Biochemist: The target is a bacterial YdhG-like domain-containing protein: MNSKNAKVDAFIKSEKKWKEEVQLLRQIALDSGLTEDFKWSLPCYLHDDKNIAIIQNFKDTCALMFFQGSELKDAKKLLKSPGAHSQSARRFEFTSVADIVKVKTAIRSYIKEAIKISESEIKTEKKPAKMPKMPVELKQALDKNKKLKAAFEKLTPGRQRLYLIHIESAKQAATRTARVEKCIPRILQGLGLTDR

The starting minibinder is: SKEAEKLQSILDELEIAMLKSDVDFSYIIKKTREVKRQIREGKPLEEIYDGALSYLINELQVKLIETLHDYPDIDDKPILEKINAILQRLKQ

In silico complex, binder last:
């Protein structure tokens, strides 16, 4: 069922400091019924193709991060926020195999809880990605052309954001208008500014 | 030093990659520029590694992971390569 991923094998082989810690976390995740994948150059653990947890290695810590960690009960407050801008991710931070062993039962329990959360499809409310202010030239073009407006609204937030930055960065209105005109065919095709 | 020059080059390329990205890296770009400023001011590399650079890479990696979880079609390769290069230097 839960075979070892060859890219994770290579990741562990190349790891100089956290090899044993990653091996133990891998075994705990596999024993808990998660599927091993390799995402963003890191060992990632899934249930039914949904991301459950990922291993991160830093200079002084080896971490197991839960994608929906904010929804875990975590009564003993074992999880830390990975940063001020993170909304949902929470992680264990370890400095040794002994640190992992000490909380092994909690890790297993948190994995089971995270699986249940993923199956219920309950999601933490996500704040929208911060959007730049819409340039007036783009707004005017969208207001005049409902097909273009619909196509722009279908773009992912990341694609929308790059168009807004690209157009807004021009100091002169004529330049912003020219940029809008050049972007129209790509927007209508559902493409982002940098898509091929 | 040669190590400072290499780190500066990686950070320059990282900033360019973040500026080209569909992801809003605005606050991370500010942190990247702060690390580059510390290098230019001659702050000891050990202090940079233990301070501003470690905070930068943690926030960048988390931002990338959370964003790509929600938007997996975004091209992450240029930024991910620079994250990995920085992480290798921090592990030394």
């Amino acid at each position: 069922m839960n075979s070892k991923n060859a890219k994770v094998d290579a990741f562990i082989k190349s790891e100089k400091k956290w090899k044993e810690e990653v091996q133990l976390l891998r075994q705990i995740a596999l024993d808990s019924g998660l599927t091993e994948d390799f995402k963003w150059s890191l060992p990632c653990y899934l249930h039914d193709d949904k991301n459950i947890a990922i291993i991160q290695n830093f200079k002084d810590t080896c971490a197991l991060m839960f994608f929906q960690g904010s929804e875990l009960k975590d009564a003993k407050k074992l999880l830390k926020s990975p940063g001020a801008h993170s909304q949902s991710a929470r992680r264990f931070e370890f400095t040794s195999v002994a640190d992992i062993v000490k909380v092994k039962t909690a890790i297993r329990s948190y994995i089971k809880e995270a699986i249940k959360i993923s199956e219920s499809e309950i999601k933490t409310e996500k704040k929208p990605a911060k959007m730049p202010k819409m340039p007036v030239e783009l707004k005017q073009a969208l207001d005049k052309n409902k097909k273009l407006k619909a196509a722009f609204e279908k773009l992912t937030p990341g694609r929308q954001r790059l168009y807004l930055i690209h157009i807004e960065s021009a100091k002169q209105a004529a330049t912003r208008t020219a940029r809008v005109e050049k972007c129209i065919p790509r927007i209508l095709q559902g493409l982002g500014l940098t898509d091929r | 030093s040669k190590e400072a020059e290499k780190l500066q080059s990686i950070l320059d390329e990282l900033e360019i990659a973040m500026l080209k990205s569909d992801v809003d890296f605005s606050y991370i770009i500010k942190k990247t520029r702060e690390v580059k400023r510390q290098i230019r001011e001659g702050k000891p590399l050990e202090e940079i590694y233990d301070g501003a650079l470690s905070y930068l890479i943690n926030e960048l990696q988390v931002k990338l992971i959370e964003t790509l979880h929600d938007y997996p079609d975004i091209d992450d390769k240029p930024i991910l390569e620079k994250i990995n290069a920085i992480l290798q230097r921090l592990k030394q």

All structures and effects here are a model's predictions, unverified by measurement.

Does valine in place of the binder's Ile65 reduce its hold on the target?

Structural biologist: No, the predicted hold is about the same, so Ile65 stays. In a shifted pose, the smaller, still hydrophobic valine keeps the target's Trp40 and Phe67 and trades its Met65 for Ile54.

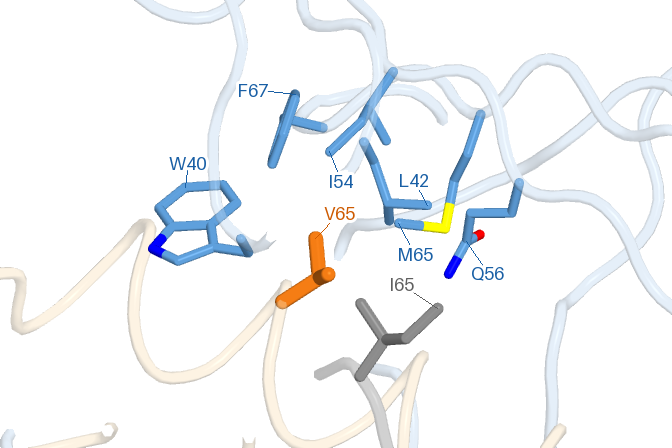
Valine (orange) in place of Ile65 (gray), with target residues in blue, including Trp40, Ile54, Met65 and Phe67. In every panel, a dashed line is a polar contact in that particular model; the text counts only contacts that most of the models share.

Biochemist: Is the mutant with histidine in place of Tyr71 going to bind worse?

Structural biologist: No, about equally in the model. This loop tyrosine has no steady partner. Histidine meets the target's Arg161, Leu162 and Ile165 as the binder shifts, but brings no advantage and is not kept.

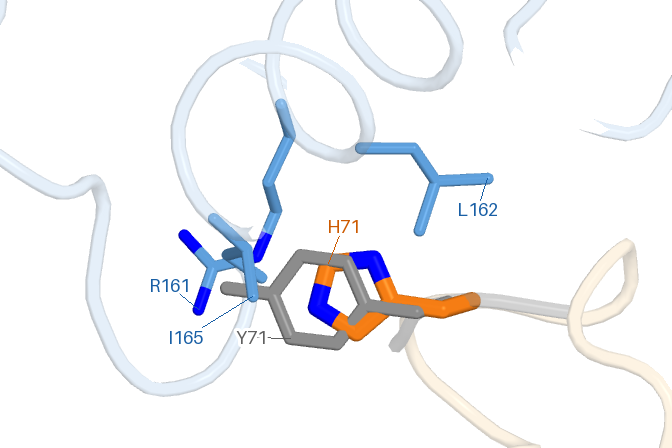
Histidine in place of Tyr71, with target Arg161, Leu162 and Ile165.

Biochemist: True or false: leucine in place of Asp50 and tyrosine in place of Gln61 weaken binding.

Structural biologist: True, predicted binding is far weaker. Leucine touches target Lys59 but cannot form aspartate's salt bridge. Tyrosine keeps target Leu42 and hydrogen-bonds to Trp40's backbone, but loses glutamine's bond to Gln56. Binder Lys91 also loses its salt bridge to target Glu15. Neither change can be blamed alone.

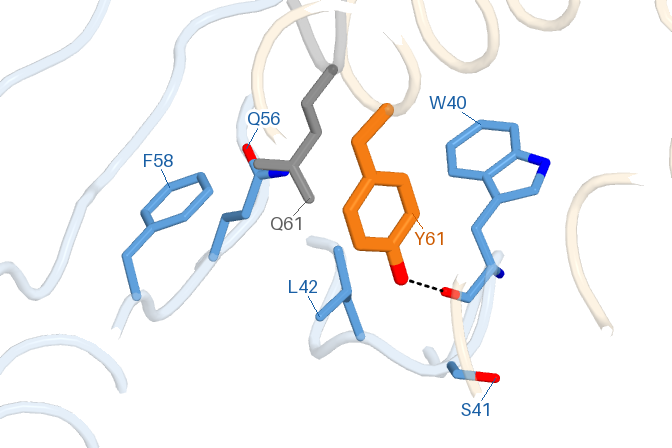
Tyrosine in place of Gln61, with target Trp40, Leu42 and Gln56.

Biochemist: Does glutamate in place of Ile65 loosen the hold?

Structural biologist: Yes, the predicted hold is greatly reduced, with no reliable placement for the binder. Burying a charge against the target's hydrophobic Trp40, Met65 and Phe67 is probably costly, which fits the tolerance for valine.

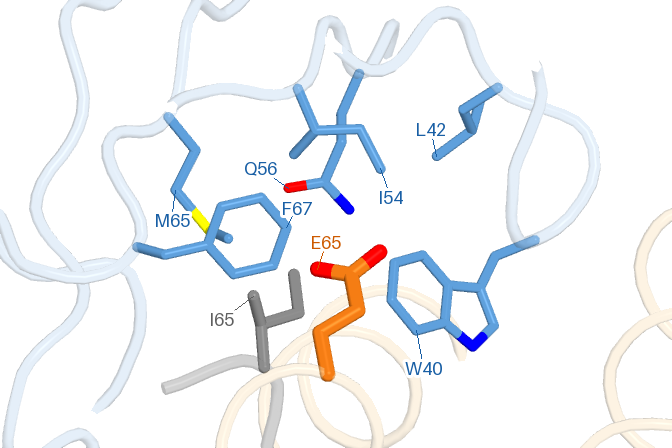
Glutamate in place of Ile65, with target Trp40, Met65 and Phe67.

Biochemist: Will the mutant with phenylalanine in place of Leu68 bind worse?

Structural biologist: Yes, it is expected to. Both residues lie against target Trp40, but the larger ring seems to displace the binder: its Leu80 leaves Trp40, and its Asn84 loses a hydrogen bond to target Ser41.

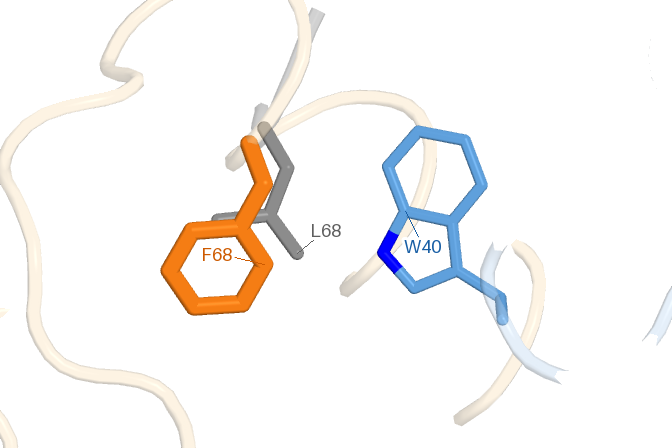
Phenylalanine in place of Leu68, with target Trp40.

Biochemist: True or false: with alanine in place of Leu87, the binder falls behind the best design so far.

Structural biologist: False, it is predicted to bind about as well. Leucine only grazes target Asn57 and alanine has no steady contact, so there is apparently little to lose. Leu87 stays.

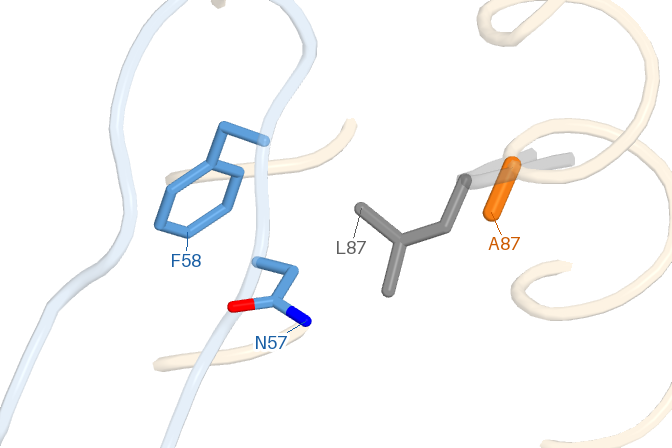
Alanine in place of Leu87, with target Asn57 and Phe58.

Biochemist: Do alanine in place of Leu68 and glutamine in place of Asp73 reduce the hold?

Structural biologist: No, the computed hold is much the same, and neither is kept. Alanine still touches target Trp40, while position 73, previously free, brushes target Glu125, Lys126 and Pro128. The shifted binder loses polar links to the target's Lys59, Pro82 and Arg91 but reaches its Thr156, Arg159 and Leu162, which may compensate.

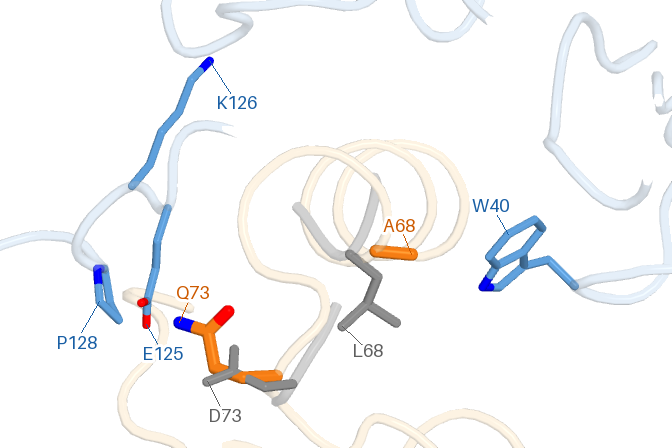
Alanine in place of Leu68 and glutamine in place of Asp73, with target Trp40, Glu125, Lys126 and Pro128.

Biochemist: Is the mutant with proline in place of Leu68 and glutamate in place of Lys91 going to bind worse?

Structural biologist: Yes, far worse in the prediction. Proline loses target Trp40 and probably distorts the binder's third helix, where neighboring His69 lets go of target Asn51 and Phe67. The charge reversal at 91 removes the salt bridge to target Glu15, so both changes may contribute.

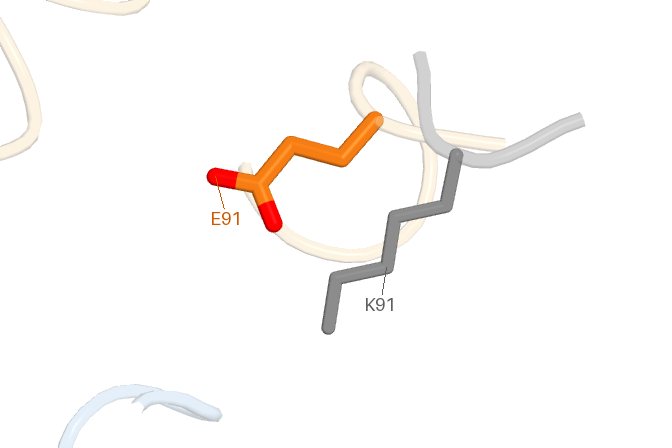
Glutamate in place of Lys91, with no target residue near enough to draw.

Biochemist: True or false: with histidine in place of Tyr27, the binder binds less well.

Structural biologist: True, according to the model. Either ring rests against target His85, so that contact alone does not explain it. The pose shifts, and binder Lys91 loses its bridge to target Glu15.

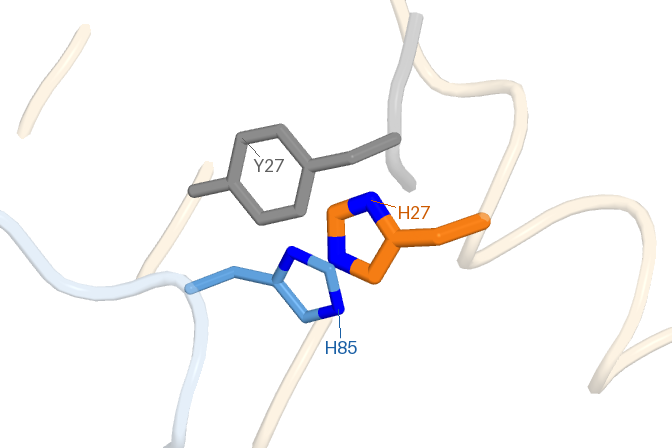
Histidine in place of Tyr27, with target His85.

Biochemist: Do arginine in place of Gln61 and serine in place of Glu66 weaken the hold?

Structural biologist: Yes, the predicted hold drops sharply, and the bound arrangement becomes uncertain. Gln61 originally hydrogen-bonds to target Gln56, and Glu66 to target Ser86 and the Ala89 backbone. Arginine may be too bulky and serine too short, but their effects cannot be separated.

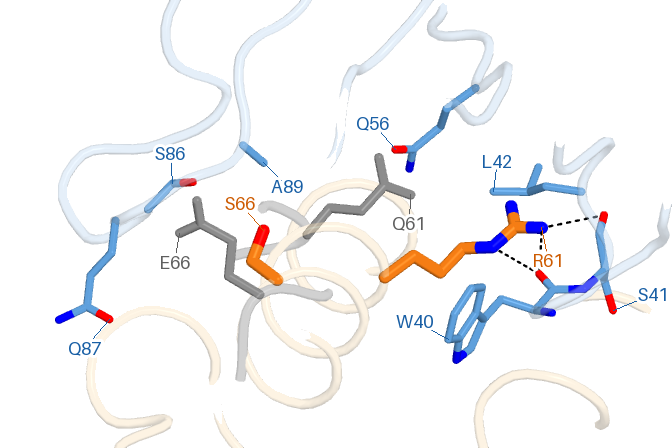
Arginine in place of Gln61 and serine in place of Glu66, with target Leu42, Gln56, Ser86 and Ala89.

Biochemist: Will the mutant with glutamate in place of Asp50 and glutamine in place of Leu80 bind worse?

Structural biologist: Yes, modelled binding is worse. Glutamate keeps the bridge to target Lys59, and glutamine still touches target Trp40, though a polar group may suit that ring less. The pose also moves, breaking the bonds from binder His69 to target Asn51 and from binder Lys91 to target Glu15.

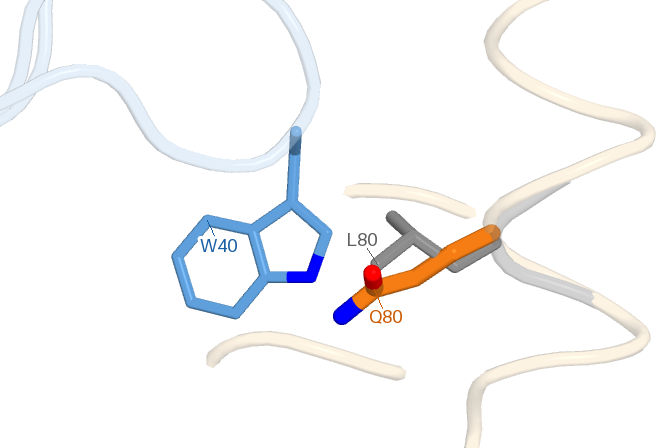
Glutamine in place of Leu80, with target Trp40.

Biochemist: True or false: histidine in place of Lys20 and proline in place of Glu66 weaken binding.

Structural biologist: True, it is predicted to be far weaker, with no trustworthy bound structure. Lys20 only skims target Leu162 and Thr194. Proline is the likelier cause, since it cannot make glutamate's bonds to target Ser86 and Ala89 and may kink the helix, but this pair does not isolate it.

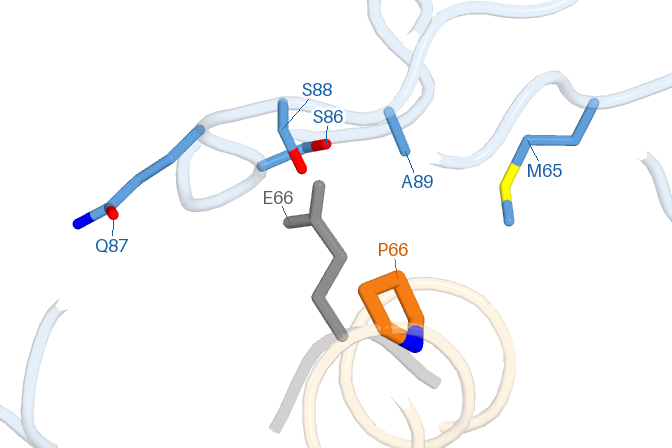
Proline in place of Glu66, with target Ser86 and Ala89.

Biochemist: Does leucine in place of Asp76 reduce the hold?

Structural biologist: No, the predicted hold becomes firmer, and this mutant replaces the starting sequence as the best design so far. The loop aspartate hardly reaches target Trp40, and leucine has no steady partner. Binder Ile65 gains contact with target Ile54, so the benefit may be indirect.

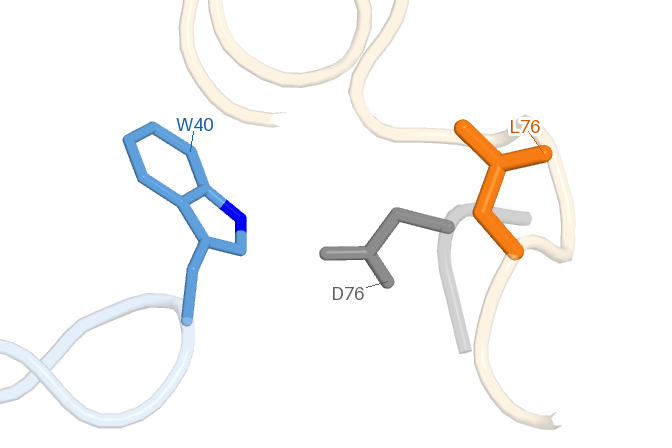
Leucine in place of Asp76, with target Trp40.

Biochemist: On that background, will the mutant with arginine in place of Tyr49 and glutamine in place of Ile79 bind worse?

Structural biologist: No, better in the model, and both are carried forward. Neither old residue steadily touches the target, and of the new ones only arginine brushes it, at Lys59. The gain may come from a shifted pose: binder Ile57 meets target Phe58, and binder Glu59 hydrogen-bonds to target Ala84's backbone. In exchange, binder Gln61 loses its bond to target Gln56, binder Leu80 leaves target Trp40, and binder Asp50 nears the like-charged target Asp60.

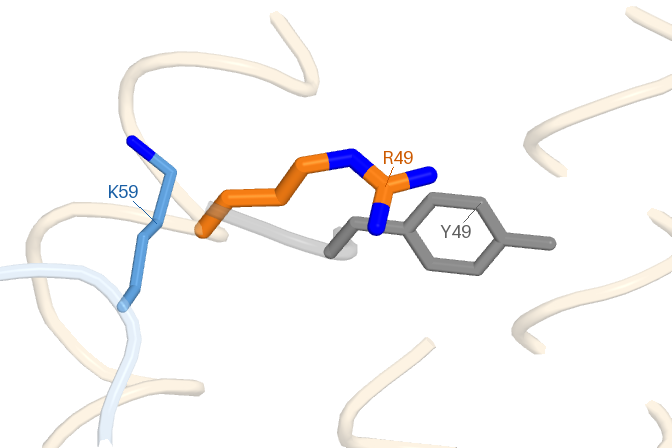
Arginine in place of Tyr49, with target Lys59.

Biochemist: True or false: with glutamine in place of Asp73 and alanine in place of Asp75, the binder no longer matches the best design so far.

Structural biologist: False, expected binding is about equal, and neither is kept. Asp75 only grazes target Thr194, while Asp73 and both replacements lack steady contacts, so these loop charges seem dispensable.

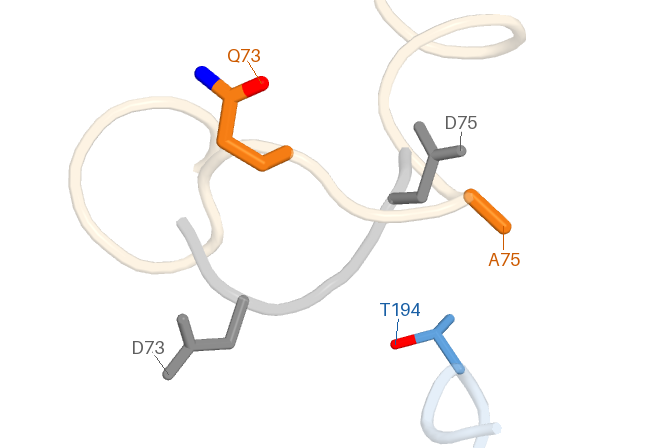
Glutamine in place of Asp73 and alanine in place of Asp75, with target Thr194.

Biochemist: Does putting aspartate back in place of Leu76 loosen the hold?

Structural biologist: No, the computed hold becomes firmer, and the change stays. Leucine by now rests on target Leu162, whereas aspartate has no steady partner, and binder Arg49 settles against target Lys59. The contacts do not fully explain the reversal; the preference at 76 apparently depends on the surrounding sequence.

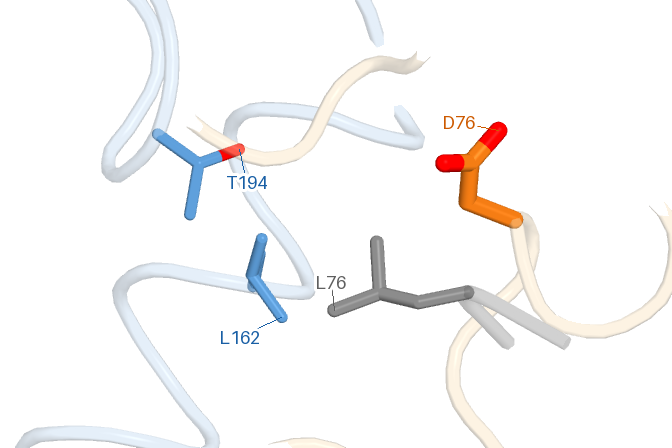
Aspartate in place of Leu76, with target Leu162 and Thr194.

Biochemist: Which design is best overall?

Structural biologist: This last one, predicted to bind far better than the start while differing only by Arg49 and Gln79: SKEAEKLQSILDELEIAMLKSDVDFSYIIKKTREVKRQIREGKPLEEIRDGALSYLINELQVKLIETLHDYPDIDDKPQLEKINAILQRLKQ

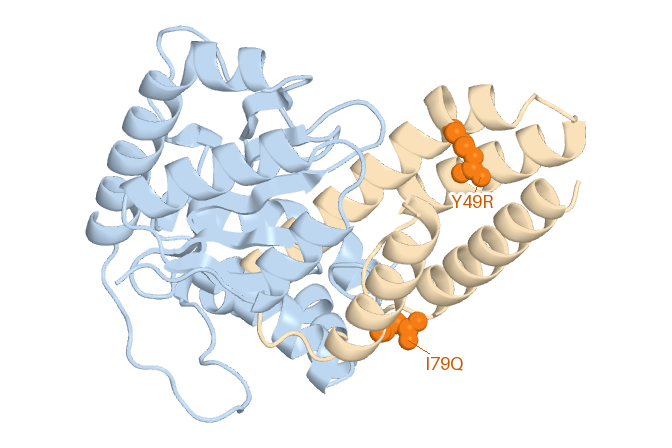
The final complex, with the target pale blue, the binder pale orange and the changed side chains, Arg49 and Gln79, as orange spheres.

Biochemist: What does this target want from a binder?

Structural biologist: The predictions favor a hydrophobic center on the binder's third helix: isoleucine or valine at 65 against target Trp40 and Phe67, and leucine rather than a bulky ring at 68. Around it they favor polar partners, pairing binder with target: Asp50 with Lys59, Asn58 with Pro82 and Arg91, Glu66 with Ser86, and His69 with Asn51. They also favor keeping Gln61 against target Leu42 and Tyr27 against target His85, and adding Arg49 and Gln79 together, with aspartate at 76 once that pair is present.

They argue against a negative charge at 65 and, from paired changes only, against prolines in that helix or large replacements for Gln61.